# Fitting a nanobody to a DUF6881 domain

This site on the DUF6881 domain-containing protein from Hyphomicrobiales mixes greasy side chains with charged ones across helices, strands and loops. A binder has to cover nonpolar surface without stranding polar groups away from water or a partner. Every structure and binding outcome here is computed, not measured.

Target: MVKSYKNRLGVTYYLPDFGPPARWLMSVTPGGADLPTLYYFECDAQNLGRRAIHIYADGRMLLAYPGGLDGDHLPEGELPTVEEAEHDGLQTREIAKAEFDALWAALSRLEGTDELRAGG

Starting nanobody: QVQLVESGGGLVQPGGSLRLSCAASGFIDSFIMMAWFRQAPGKEREGVSWLIVASDFTTYVDSVKDRFTISRHNANNTVYLQMNMLKPEDTAIYYCAATDPNNRRLTYGNAYYWGQGTQVTVSS

Numbering runs sequentially along each chain, not by an antibody scheme. Edited residues always belong to the binder, and each variant is made from the parent, the best design so far.

## CDR3 and CDR2 against strands and helices

The first variant combines T99D and R104S in CDR3. Thr99 rests on target Met61, while Arg104 grazes target Leu110. Checked in silico, the pair looks like a large downgrade. No reliable pose emerges. An acid may be costly beside nonpolar methionine, but neither edit is isolated.

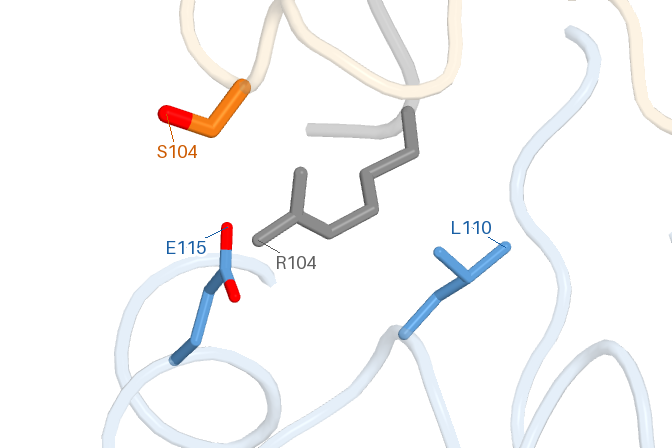
R104S overlaid on the parent's pose near target Leu110 and Glu115, with the old side chain gray, the new orange and target residues blue. In every panel, a dashed line is a polar contact in that particular model; the text goes by what most predictions agree on, which may be fewer bonds.

A54V and F57T alter CDR2, where Ala54 has no steady contact and Phe57 lies against target Ala98 and Glu99. Modelled in complex, this variant is seemingly a stronger binder, and it becomes the parent. The pose shifts: Val54 meets target Leu103 and Ala106, and Thr57 hydrogen-bonds to Glu99. Together they plausibly match both the nonpolar and acidic parts of this helix.

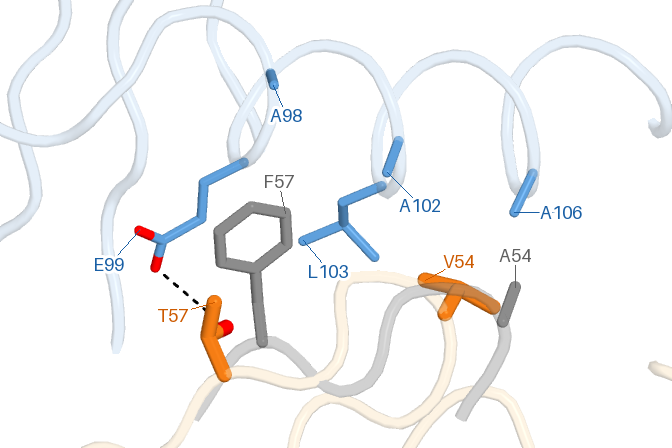
A54V and F57T beside target Ala98, Glu99, Leu103 and Ala106.

V54I and T57S revisit those contacts with target Leu103, Ala106 and Glu99. Swapped into the parent, they are predicted to impair binding and are dropped. Ser57 keeps the hydrogen bond, but Ile54 touches target Ala102 instead of valine's partners, suggesting that the longer chain fits less well.

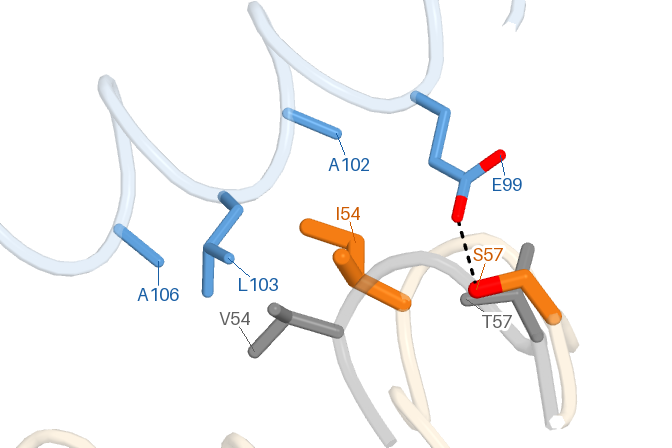
V54I and T57S with target Glu99, Ala102, Leu103 and Ala106.

T57R replaces the threonine bonded to target Glu99, and T107V changes a CDR3 residue touching target Leu62. Relative to the parent, which stays, predicted binding is far worse. Arg57 forms a salt bridge with Glu99 but approaches target Arg93, while Val107 loses steady contact. Charge repulsion, lost packing or both could be responsible.

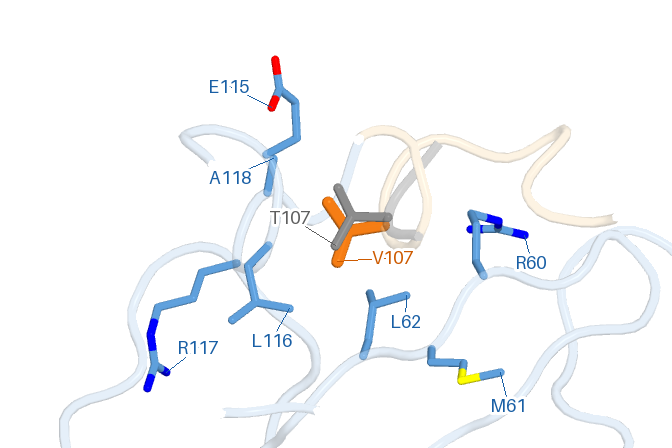
T107V amid target Arg60, Met61, Leu62 and Glu115.

## Around target Asp58 to Met61

M33L edits a CDR1 residue touching target Ile55 and Met61, and L106S edits one whose backbone bonds to that of Met61. In silico, this looks like an upgrade, and both edits carry forward. Leu33 keeps the Ile55 contact, and Ser106 lies against target Arg60. Serine may suit that polar neighbour, though the contacts do not clearly explain the gain.

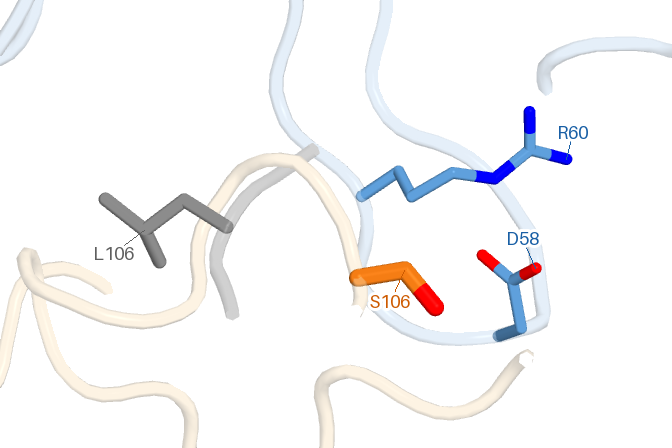
L106S near target Asp58 and Arg60, with the two binders superimposed.

A111K replaces an alanine that touches target Gly59 and Arg60 and shares a backbone hydrogen bond with Asp58. The modelled variant seems no different as a binder, so alanine stays. In a shifted pose, Lys111 retains only Arg60. The contacts leave this tolerance unexplained.

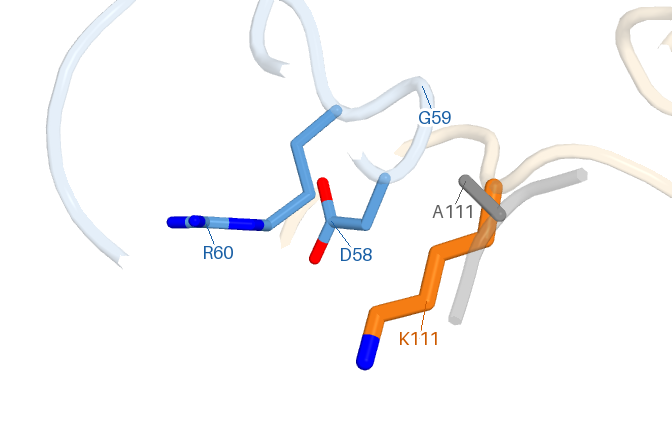
A111K beside target Asp58, Gly59 and Arg60.

T99R changes the threonine now sitting against target Gly59 and Met61. Placed in the parent, it sharply impairs predicted binding and is discarded. Arg99 hydrogen-bonds to the Gly59 backbone but gives up the packing, and binder Thr59 loses its bond to target Arg93. A long, charged side chain probably fits poorly here.

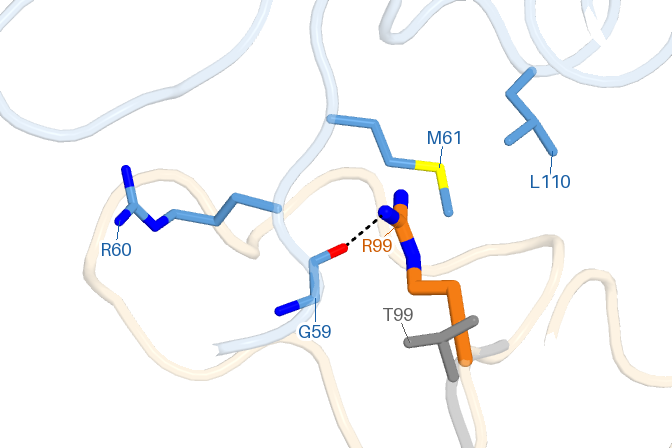
T99R with target Gly59, Arg60, Met61 and Leu110.

I32T and R105Y come together. Ile32 touches target Met61, and Arg105 forms salt bridges with target Asp70 and Glu111. Compared with the parent, the variant is expected to bind far worse and is set aside. Its pose is uncertain, but removing either a nonpolar contact or a charge partner could be costly.

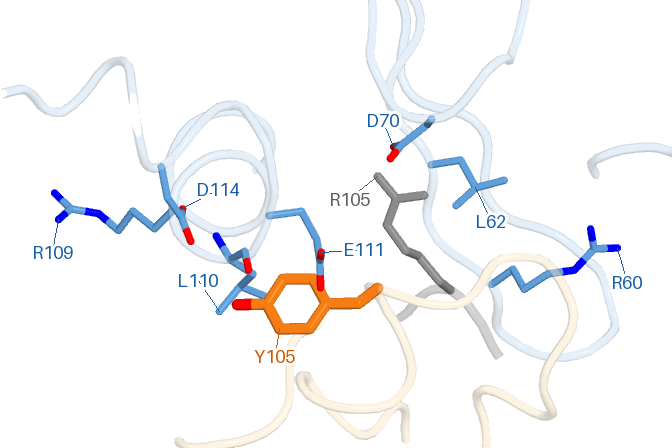
R105Y overlaid on the parent's pose near target Leu62, Asp70 and Glu111.

V54A trims the valine on target Leu103 and Ala106, while S106I replaces the serine against target Arg60. Checked computationally, the pair looks like a wash, and the parent stands. Ala54 retains Leu103, and Ile106 only brushes Arg60. Unless the effects cancel, neither valine nor serine seems essential.

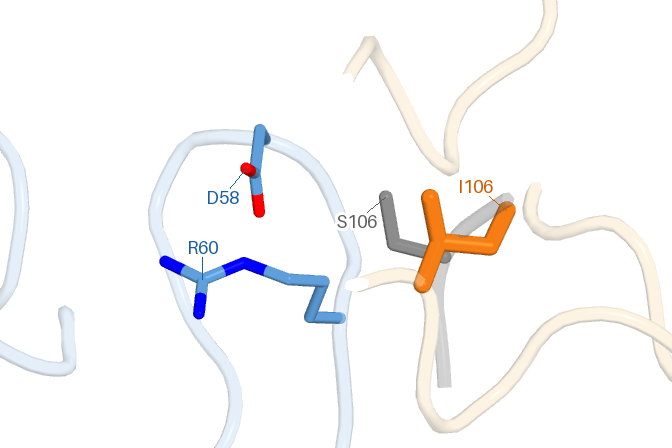
S106I beside target Asp58 and Arg60.

## CDR2 over the target's strands

T59F replaces a threonine that touches target Met26 and hydrogen-bonds to target Arg93. Modelled with the target, it is seemingly a much weaker binder and is not kept. No dependable pose results. Phenylalanine lacks the hydroxyl and adds bulk, either of which may matter.

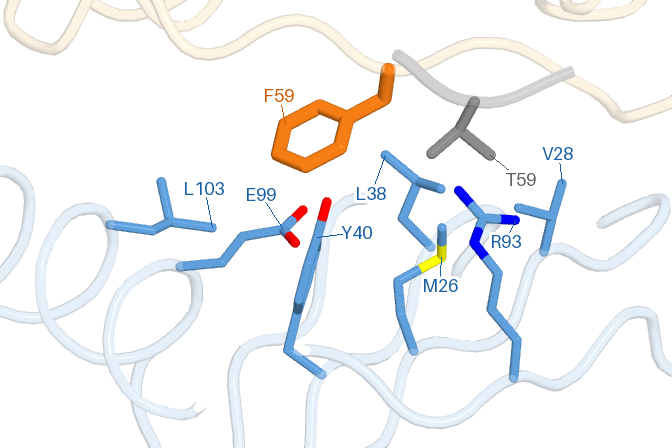
T59F overlaid on the parent's pose among target Met26, Tyr40 and Arg93.

T59Y edits the same threonine, alongside I52V at a contact with target Leu103. Introduced into the parent, they weaken computed binding and are dropped. Val52 still reaches Leu103. Tyr59 contacts target Met26, Val28, Tyr40 and Arg93, hydrogen-bonding to Tyr40 and Glu99 instead of Arg93. Its hydroxyl may help accommodate the ring, yet added contacts do not guarantee a better design.

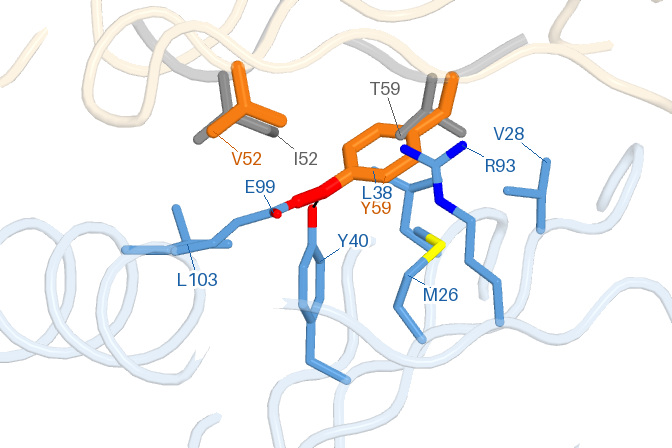
T59Y and I52V with target Met26, Tyr40, Arg93, Glu99 and Leu103.

## The target's Gly59 region and Leu103 helix

T99S removes a methyl group from the threonine against target Gly59 and Met61. Relative to the parent, it probably binds better according to the prediction, and it is carried forward. Ser99 retains only Met61. No new contact explains the gain, though a smaller side chain may ease crowding.

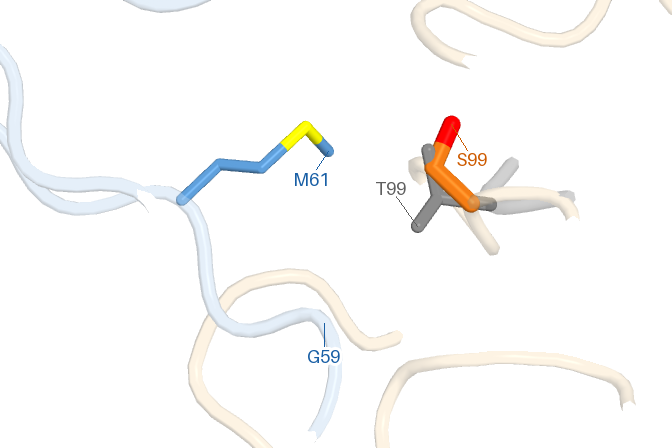
T99S beside target Gly59 and Met61.

V54M lengthens the residue resting on target Leu103 and Ala106. In silico, it looks like a large downgrade, so valine stays. Met54 keeps only Ala106, and binder Ser55 loses contact with target Glu99. Alongside the alanine and isoleucine variants, this suggests room for only a small side chain.

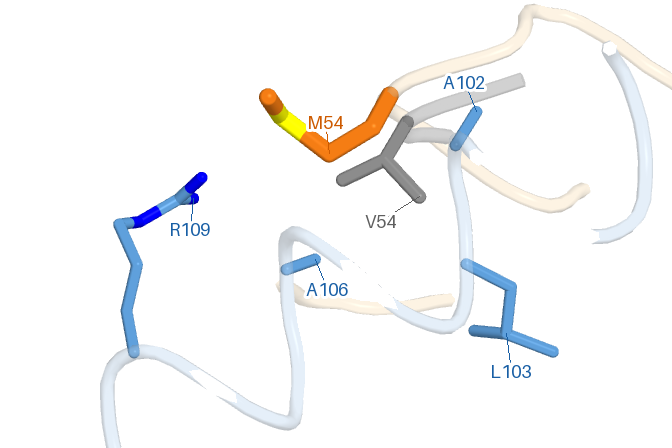
V54M with target Ala102, Leu103, Ala106 and Arg109.

D100E changes a residue without steady target contact, and A111M replaces the alanine against target Gly59 and Arg60. The modelled variant appears to be a weaker binder and is dropped. The pose shifts, Met111 moves to target Asp58, and Glu100 remains unengaged. Since lysine is tolerated at position 111, size alone is an unconvincing explanation.

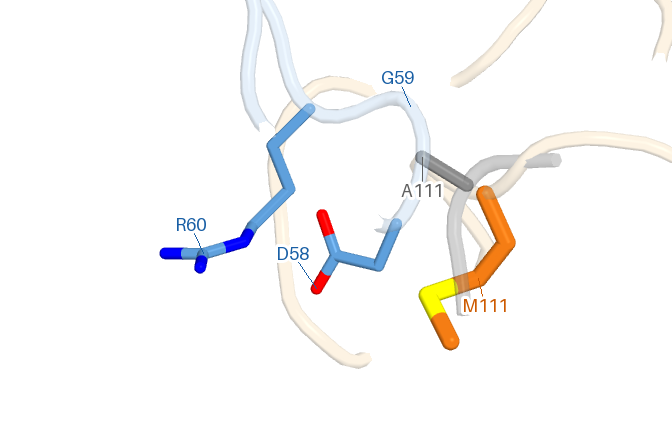
A111M near target Asp58, Gly59 and Arg60.

S55T edits a contact with target Glu99, while Y112S replaces a tyrosine that covers target Ala57, Asp58 and Gly59 and makes a backbone bond with Asp58. Swapped into the parent, they greatly impair predicted binding and are not kept. In the shifted pose Thr55 still touches Glu99, but Ser112 has no steady partner. The missing ring is the likelier cause, although it is not tested alone.

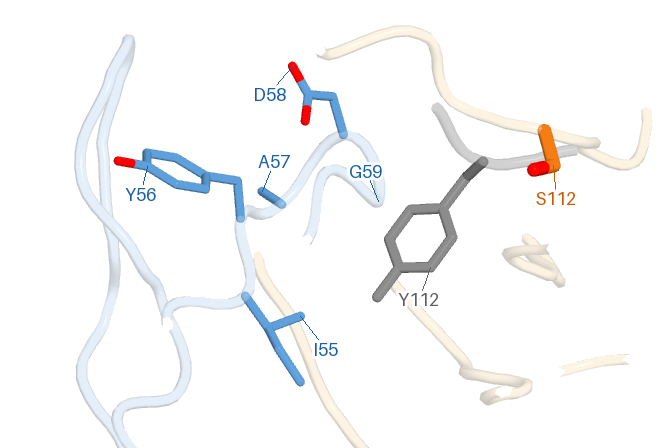
Y112S beside target Ile55 through Gly59.

## What the target asks of a binder

The best design carries M33L, A54V, F57T, T99S and L106S, and is predicted to bind far better than the start, with a confidently modelled interface.

Final nanobody: QVQLVESGGGLVQPGGSLRLSCAASGFIDSFILMAWFRQAPGKEREGVSWLIVVSDTTTYVDSVKDRFTISRHNANNTVYLQMNMLKPEDTAIYYCAASDPNNRRSTYGNAYYWGQGTQVTVSS

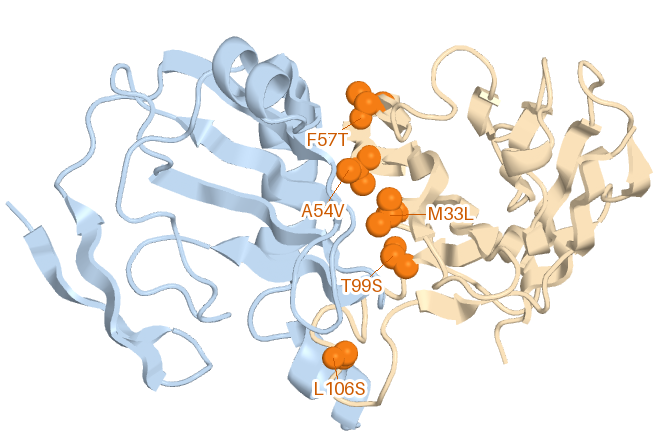
The final complex, with the target pale blue, the binder pale orange and side chains that differ from the start as orange spheres.

The predictions favor nonpolar cover from binder Ile32 and Leu33 around target Met61, Trp50 on target Val28 and Leu38, and Ile52 plus a small residue at 54 on target Leu103. Compact hydroxyl-bearing residues suit binder positions 57 and 59, which bond to target Glu99 and Arg93. Serine is the best residue tried at binder position 99, and the only gain traced to a single edit.

Elsewhere in CDR3, the favored design keeps Tyr112 over the target's Ala57 to Gly59, while Arg104 and Arg105 meet the target's acidic Asp70, Asp114 and Glu115. Evidence for keeping these binder residues comes from paired edits. The predictions argue against charge at binder position 99, long side chains at 54 and aromatic rings at 59.